How could an antibody grip a site made largely of loops, where small side chains and exposed backbone lay among a few greasy groups and an arginine? That was the problem posed by a DUF3718 domain-containing protein from Pseudomonadota.

The target sequence: MVKIIGAALSLVFSIGAQASEFNWGELKRERIELELPLLTIQGSKGLLACAYVDVKTCEKTGEACAIVSGVKTHDDMLQRPVTQVSKAARQLGVETGMSGAQALHILR

The starting antibody Fv: VH: EVQLVESGGDLVKPGGSLKLSCAASGFTFSKYFMSWVRQTPDKRLEWVATILSDSGFKYYPDSVKGRFTISRDNAKNTLYLQMSSLKSEDSAMYYCARMRLTDDDGSEYWGQGTLVTVSA VL: DIVMTQSPSSLTVTAGEKVTMSCTSSQSLSDILNLILFLTWYQQKPGQPPKVLIYWASTRDSGVPDRFTGSGSGTDFTLTISSVQAEDLAVYYCQNNDLMAPTFGGGTKLELK

Backbone model:
Amino acid sequence: MVKIIGAALSLVFSIGAQASEFNWGELKRERIELELPLLTIQGSKGLLACAYVDVKTCEKTGEACAIVSGVKTHDDMLQRPVTQVSKAARQLGVETGMSGAQALHILR
Amino acid sequence: EVQLVESGGDLVKPGGSLKLSCAASGFTFSKYFMSWVRQTPDKRLEWVATILSDSGFKYYPDSVKGRFTISRDNAKNTLYLQMSSLKSEDSAMYYCARMRLTDDDGSEYWGQGTLVTVSA
Amino acid sequence: DIVMTQSPSSLTVTAGEKVTMSCTSSQSLSDILNLILFLTWYQQKPGQPPKVLIYWASTRDSGVPDRFTGSGSGTDFTLTISSVQAEDLAVYYCQNNDLMAPTFGGGTKLELK
């Protein structure tokens, strides 16, 4: 069981200049308004998702998933460390501790 | 055995610069994110900077942003803190810390610290 | 920034007594999706760096005796030492352990008679 340290419900003081320069390209961003937003960013090779998505489900489907927590926007997901990685995502080179932006570089 | 050894602390004048180093051993340095935390003379603890394992992102509180730069050299197992425009309130013992991200990581560990004194 | 407030600022007790100290945050520390509380307790003995006792509010770090118990949730947290021993003489700090903006409480100094 992987537990997250340091990934809090963060203050919205983002590193805005870095986030505003990110090239989203063909990445598909989705947001579902729940008590906390359900956020996904889908690349051609896999998915970066918020903690609503259970990495164990990705294990069963064989999908490449990387999970970040403490996010309220897709921009937040870029700067947060990945805390959980499915086997398929690990085989592509995604690792825990990597920023969401780095994971997206691999998954896009 | 995990070791973190800080160095480079000194007496400097206000407006001056200083670079701290932290030599790491006993663990796979490149797999951990690292922080600097300082303890002021009144024993308050203040976070100073964090760097992810691949240096992809660096984080700072407003009090040091623009003046301090955290960096790392994973080939040399060394963490750095470049400090500039130093102020008297920056006087503190500066600790290097290995941070835990997940339950599978080793324990958070702090070095012994290096003393920085900013005085006219 | 999340303000962490500890009380009392100091305690003087006799060896073998139960000790309780509190830590209050200005905002909730709950990560509800991962069932994690971003509260860390540190012990700092004289002349030493701080060491983690408890992480995620209630998980004892490796090697920490079971007389140390962390509890609480949301904004109110407690560290309990069930039977204080001489080696427990230290300052105890709580921390919001948010990666982006961790903040520390002011500490509780534990002294023995």
């Amino acid at each position: 069981m992987v537990k997250i340290i340091g990934a809090a419900l963060s203050l919205v003081f983002s590193i805005g200049a870095q986030a505003s320069e990110f090239n989203w390209g063909e990445l598909k961003r989705e947001r579902i308004e729940l008590e906390l937003p359900l956020l996904t960013i889908q690349g051609s090779k896999g998915l970066l998702a918020c903690a609503y998505v259970d990495v164990k489900t990705c294990e069963k489907t064989g999908e490449a998933c990387a999970i970040v927590s403490g996010v309220k926007t897709h921009d937040d997901m870029l700067q947060r460390p990945v805390t959980q990685v499915s086997k398929a995502a690990r085989q592509l080179g995604v690792e825990t501790g990597m920023s969401g932006a780095q994971a997206l570089h691999i998954l896009r | 055995e995990v070791q973190l050894v800080e160095s480079g602390g000194d007496l400097v004048k206000p407006g001056g610069s200083l670079k701290l180093s932290c030599a790491a051993s006993g663990f796979t340095f490149s797999k951990y994110f690292m922080s600097w935390v300082r303890q002021t003379p009144d024993k308050r603890l203040e976070w100073v900077a964090t760097i992810l394992s691949d240096s992809g992102f660096k984080y700072y509180p407003d009090s040091v942003k623009g003046r301090f730069t955290i960096s790392r050299d994973n080939a040399k197992n060394t963490l750095y803190l470049q400090m500039s425009s130093l102020k008297s309130e920056d006087s503190a013992m500066y600790y290097c810390a290995r941070m835990r991200l997940t339950d599978d990581d080793g324990s958070e560990y702090w070095g012994q610290g290096t003393l920085v004194t900013v005085s006219a | 920034d999340i303000v962490m407030t500890q009380s009392p600022s100091s305690l003087t007790v006799t060896a073998g007594e139960k000790v309780t100290m509190s830590c209050t945050s200005s905002q909730s520390l709950s990560d509800i999706l991962n069932l994690i509380l971003f509260l860390t307790w540190y012990q700092q003995k004289p002349g030493q760096p701080p060491k983690v006792l408890i992480y995620w509010a209630s998980t004892r770090d490796s090697g920490v005796p079971d007389r140390f118990t962390g509890s609480g949730s949301g904004t109110d947290f407690t560290l309990t030492i069930s039977s204080v021993q001489a080696e427990d003489l230290a300052v105890y700090y709580c921390q919001n352990n948010d990666l982006m903006a961790p903040t520390f409480g002011g500490g509780t100094k534990l002294e023995l008679k």

Every structure and outcome here came from computer prediction, not laboratory measurement. Numbering ran sequentially along each chain, without an antibody scheme. The starting design was the first running best.

## Candidate 1

With heavy-chain leucine 101 changed to lysine, the complex was predicted to hold less tightly than the running best. The leucine, in CDR-H3, had rested against target Pro81 and Thr83, whereas the variant had no reliable placement. A charge probably suited that largely nonpolar patch poorly.

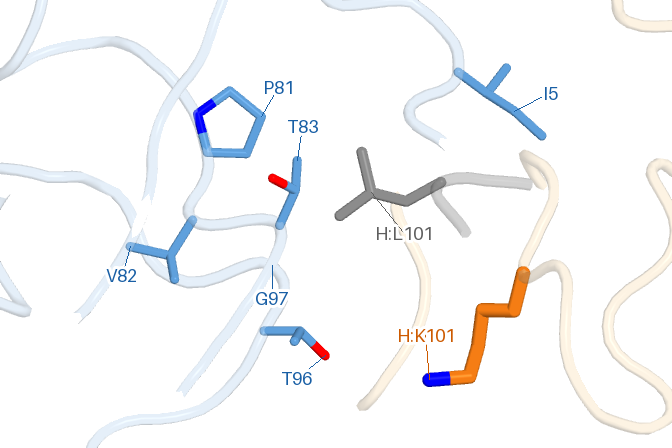
Heavy-chain leucine 101 to lysine, overlaid on the earlier pose near target Pro81 and Thr83, with the old side chain gray, the new orange and the target blue. Throughout, dashed lines are the polar contacts of just the one model drawn; the text counts only contacts that most of the models share.

## Candidate 2

Heavy-chain threonine 102 to serine was unfavorable for predicted binding. The threonine had only grazed target Thr83, yet removing its methyl group left the pose uncertain. So faint a contact hardly explained the loss.

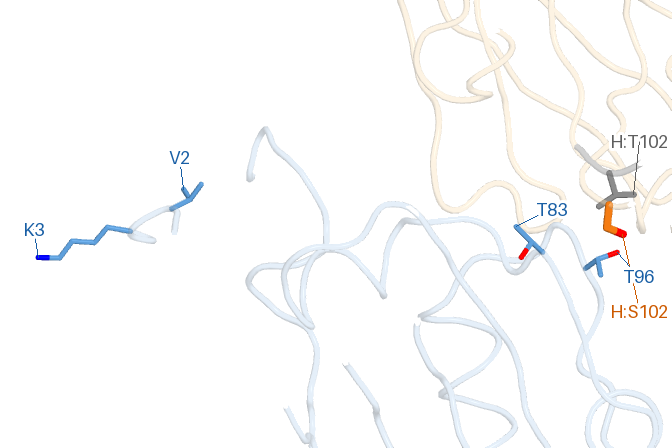
Heavy-chain threonine 102 to serine, near target Thr83 and Thr96.

## Candidate 3

Were light-chain asparagine 97 changed to glycine, the target was expected to be held about equally tightly. Neither residue made steady contact. The pose shifted, bringing heavy-chain Thr102 against target Thr96 but separating light-chain Leu99 from target Pro81 and breaking the salt bridge between light-chain Asp98 and target Arg80. The substitution was not kept.

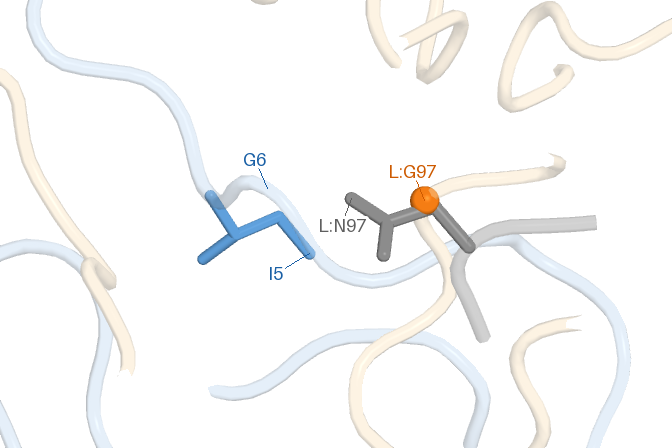
Light-chain asparagine 97 to glycine, with target Ile5 and Gly6.

## Candidate 4

Heavy-chain serine 55 to glycine, together with threonine 102 to serine, probably made a worse binder, by prediction. Ser55 had lacked a steady partner, and the variant found no dependable pose. Ser102 had already lost on its own, so the glycine's effect remained unknown.

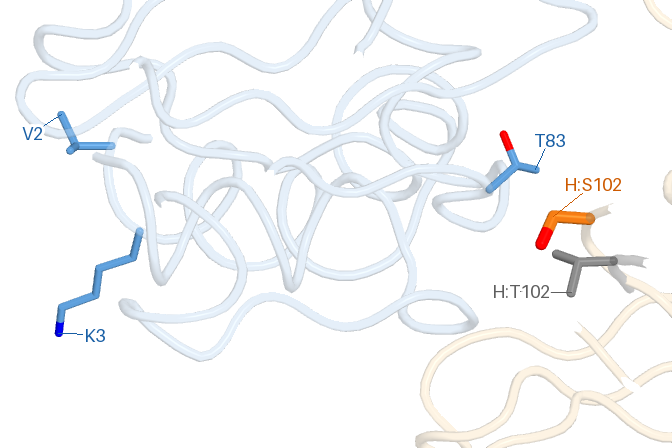
Heavy-chain threonine 102 to serine, near target Lys3 and Thr83.

## Candidate 5

For light-chain aspartate 98 to threonine, computed binding was lower. The CDR-L3 aspartate had paired with target Arg80, and the variant could not be placed confidently. Losing the complementary charge was a plausible cause, although candidate 3 had broken that bridge without a net cost.

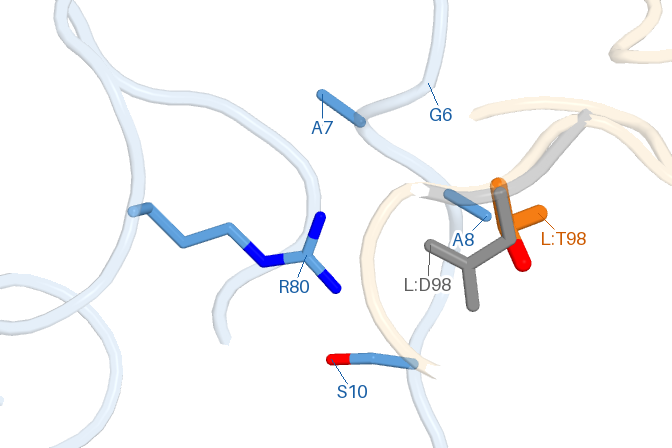
Light-chain aspartate 98 to threonine, overlaid on the earlier pose beside target Arg80.

## Candidate 6

Heavy-chain leucine 52 to histidine, with leucine 101 to methionine, drew a predicted verdict of loss. The leucines had lain against target Ser99 and against Pro81 and Thr83, respectively. No trustworthy pose remained, and either the polar ring or the more flexible methionine could have been responsible.

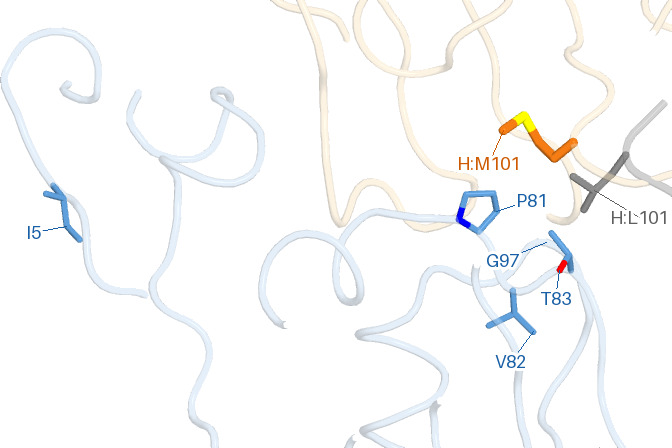
Heavy-chain leucine 101 to methionine, near target Pro81 and Thr83.

## Candidate 7

Changing heavy-chain leucine 52 to isoleucine gave a complex modelled as looser than the running best. The CDR-H2 contact with target Ser99 gave way to an unresolved pose. Since these side chains were equally large and similarly greasy, the position of the branch seemed to matter.

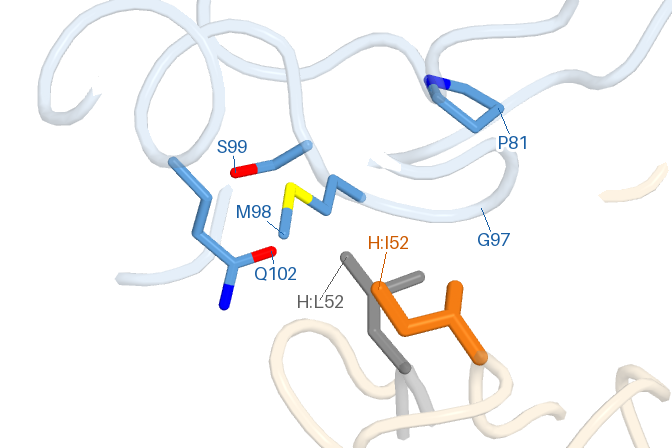
Heavy-chain leucine 52 to isoleucine, near target Pro81 and Ser99.

## Candidate 8

Heavy-chain phenylalanine 33 to valine was strongly favorable for predicted binding and became the running best. The CDR-H1 phenylalanine had made no steady contact, and valine merely brushed target Gly97. But the pose moved: heavy-chain Ser53 now hydrogen-bonded to the backbone of target Gly97 and Met98, and heavy-chain Leu52 reached target Pro81, which light-chain Leu99 released. Removing the bulky ring probably let CDR-H2 approach the target's backbone.

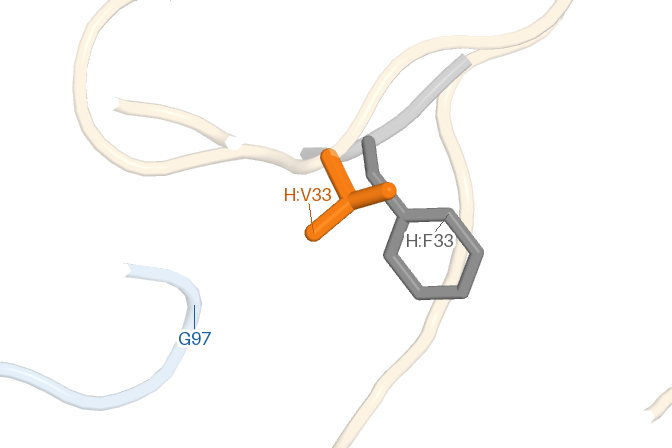
Heavy-chain phenylalanine 33 to valine, beside target Gly97.

## Candidate 9

Had heavy-chain leucine 52 to phenylalanine and aspartate 54 to alanine been adopted, the predicted grip would have been far weaker. Leu52 had fitted against target Pro81 and Ser99. Asp54 had hydrogen-bonded to Ser99, including its backbone, and touched Met98 and Gln102. The pose became unreliable, perhaps through crowding, lost hydrogen bonds, or both.

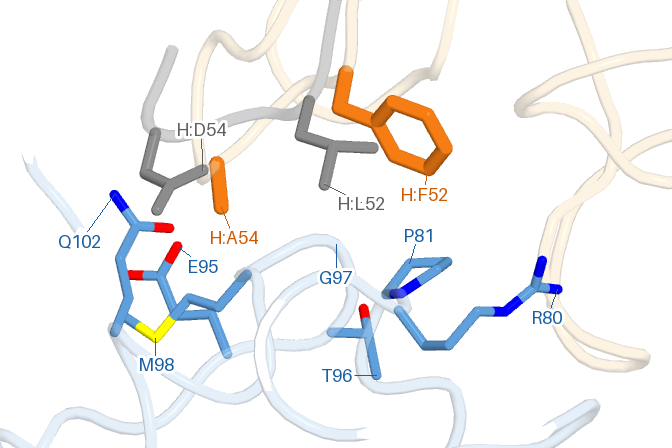
Heavy-chain leucine 52 to phenylalanine and aspartate 54 to alanine, near target Pro81, Met98 and Gln102.

## Candidate 10

Heavy-chain leucine 52 to serine, with serine 53 to methionine, was expected to make a much worse binder. No convincing pose survived. The pair removed both the leucine's packing surface and the hydroxyl beside the backbone of target Gly97 and Met98, so neither could be blamed alone.

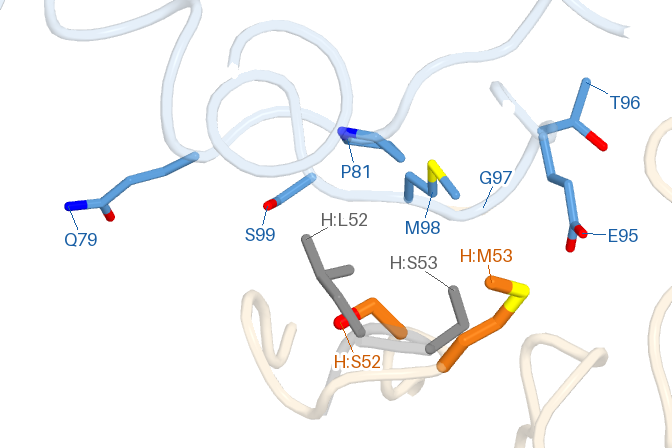
Heavy-chain leucine 52 to serine and serine 53 to methionine, near target Pro81, Gly97 and Met98.

## Candidate 11

For heavy-chain phenylalanine 57 to arginine with light-chain methionine 100 to glutamate, computed binding was far lower. The ring had covered target Gln18, Leu78, Gln79 and Ser99, while the methionine had lain along Arg80 and Pro81. The variant's placement was uncertain. Trading two hydrophobic groups for charges probably sacrificed packing, even with an arginine nearby for the glutamate.

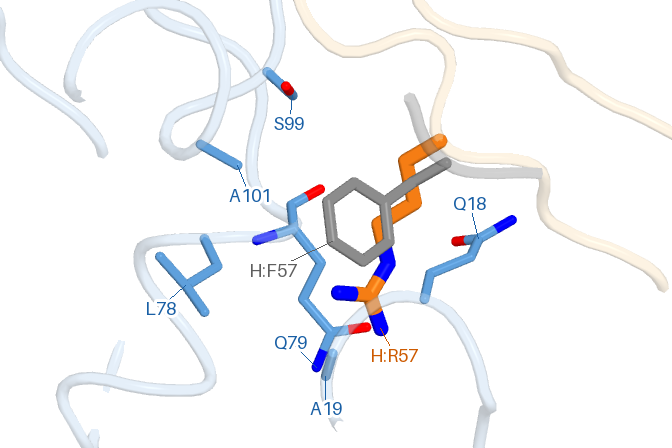
Heavy-chain phenylalanine 57 to arginine, overlaid on the earlier pose near target Leu78, Gln79 and Ser99.

## Candidate 12

The predicted verdict on heavy-chain aspartate 105 to glutamine was a loss. The aspartate had no steady partner, whereas glutamine hydrogen-bonded to target Thr96. Packing also appeared at target Gly97 and Gln79, but light-chain Asn34 lost a hydrogen bond to target Gln84. The contacts gave no clear explanation, and the new bond had not ensured a gain.

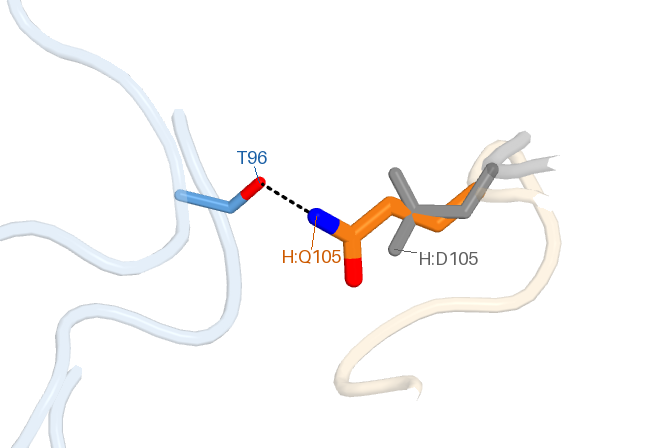
Heavy-chain aspartate 105 to glutamine, beside target Thr96.

## Candidate 13

With heavy-chain glycine 56 to leucine and light-chain proline 102 to valine, the complex was predicted to be tighter, and both were carried forward. The glycine had scarcely reached target Ser99, but leucine packed against Ile5 and Gln102. Light-chain position 102 had no steady contact either way.

In the shifted pose, heavy-chain Ser53 settled against target Gly97, light-chain Leu99 regained Pro81, and light-chain Asp98 added a backbone hydrogen bond to Arg80. Heavy-chain Phe57 left target Gln18, and Leu101 left Thr83. The new hydrophobic contact looked helpful, but this candidate could not separate the substitutions.

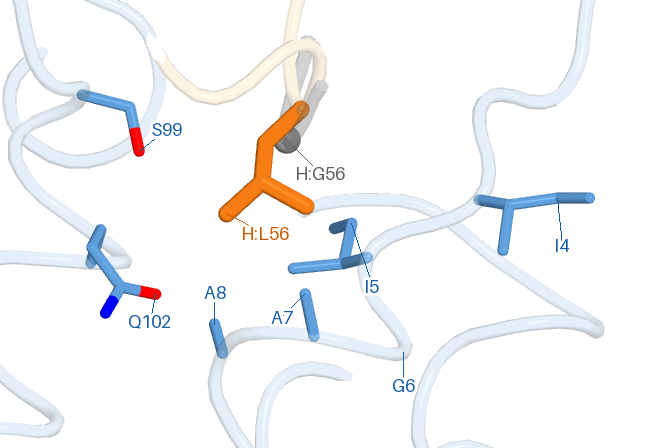
Heavy-chain glycine 56 to leucine, near target Ile5 and Gln102.

## Candidate 14

Heavy-chain threonine 102 to isoleucine was about neutral for predicted binding and was not retained. Threonine had by now packed against target Thr83 and Thr96, while isoleucine kept only Thr83, and the pose shift broke the Arg80 salt bridge. Given serine's earlier loss, a branched side chain may have mattered more than a hydroxyl.

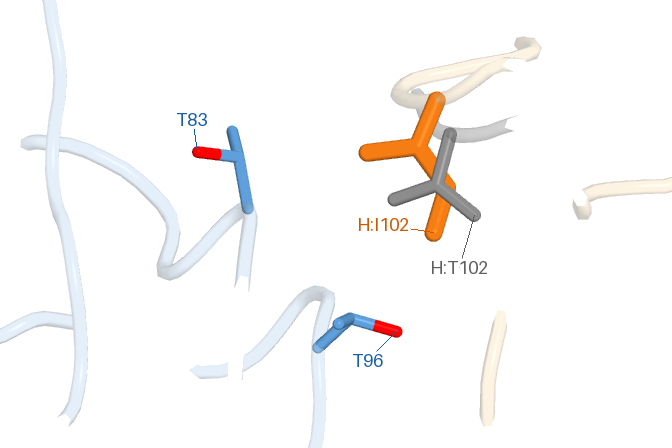
Heavy-chain threonine 102 to isoleucine, near target Thr83 and Thr96.

## Candidate 15

Were heavy-chain leucine 56 returned to glycine, the target was expected to be held more weakly. Packing against target Ile5 and Gln102 dwindled to a light touch on Ser99, and the Arg80 salt bridge opened as the pose moved. Because light-chain Val102 remained, this isolated a contribution from the leucine.

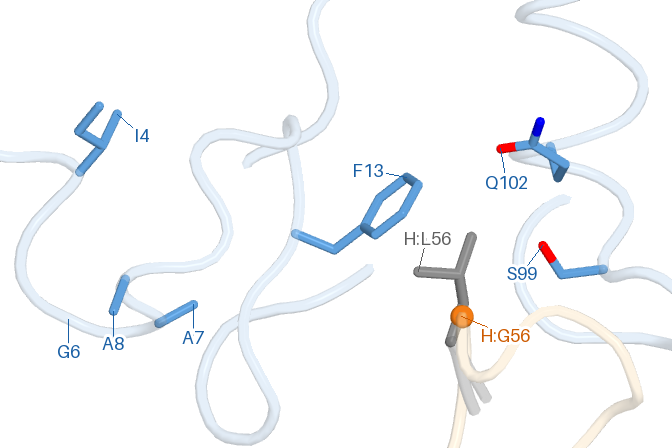
Heavy-chain leucine 56 to glycine, near target Ser99 and Gln102.

## Candidate 16

Heavy-chain tyrosine 59 to histidine was probably a neutral change, as modelled, and the tyrosine stayed. Its hydrogen bond to the backbone of target Gln79 was replaced by packing against that residue. Either ring apparently served.

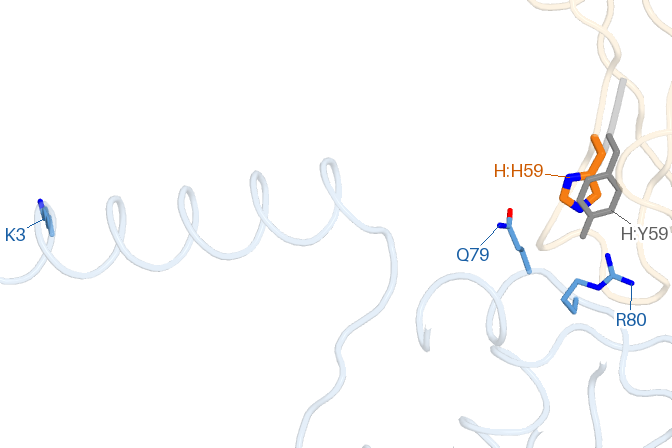
Heavy-chain tyrosine 59 to histidine, near target Gln79 and Arg80.

## Candidate 17

For heavy-chain leucine 56 to valine, predicted binding was lower. The pose shifted, and valine only skimmed target Gln18 and Ser99. Like glycine, it was probably too short to reach Ile5 and Gln102.

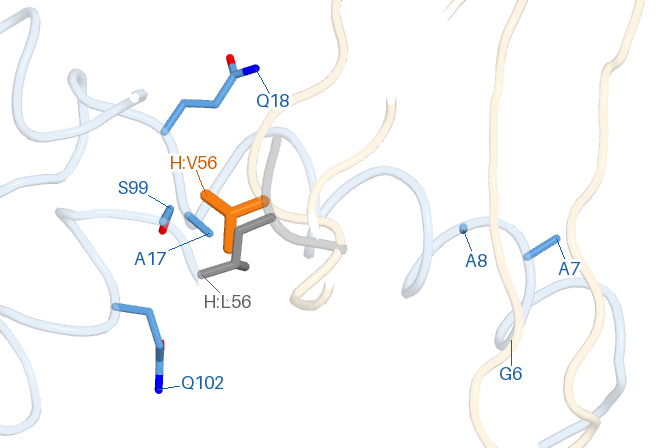
Heavy-chain leucine 56 to valine, near target Gln18, Ser99 and Gln102.

## What the target wanted

The overall best was candidate 13, carrying heavy-chain Val33 and Leu56 and light-chain Val102. It was predicted to bind far better than the start, though its interface was only moderately certain.

The final sequence: VH: EVQLVESGGDLVKPGGSLKLSCAASGFTFSKYVMSWVRQTPDKRLEWVATILSDSLFKYYPDSVKGRFTISRDNAKNTLYLQMSSLKSEDSAMYYCARMRLTDDDGSEYWGQGTLVTVSA VL: DIVMTQSPSSLTVTAGEKVTMSCTSSQSLSDILNLILFLTWYQQKPGQPPKVLIYWASTRDSGVPDRFTGSGSGTDFTLTISSVQAEDLAVYYCQNNDLMAVTFGGGTKLELK

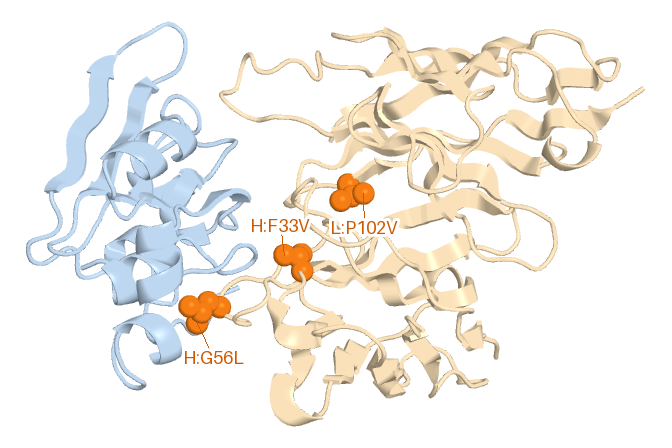
The final complex, with the target pale blue, the binder pale orange and side chains differing from the start as orange spheres.

The predictions favored a compact heavy-chain residue at position 33, with CDR-H2 carrying much of the interface. Leucine was preferred at heavy-chain 52, against target Pro81 and Ser99, and at 56, reaching Ile5 and Gln102. Heavy-chain Ser53 and Asp54 supplied hydrogen bonds along target Gly97 to Ser99, and Phe57 covered Leu78 and Gln79, though these three were changed only in pairs of substitutions.

Around target Gln79 to Thr83, the models favored heavy-chain Leu101, threonine or isoleucine at 102, and tyrosine or histidine at 59, along with light-chain Asp98 facing Arg80 and hydrophobic Leu99 and Met100 beside it. They disfavored a bulky ring at heavy-chain 33, shorter side chains at 56 or 102, reshaping Leu52, and putting charges where hydrophobic groups had packed.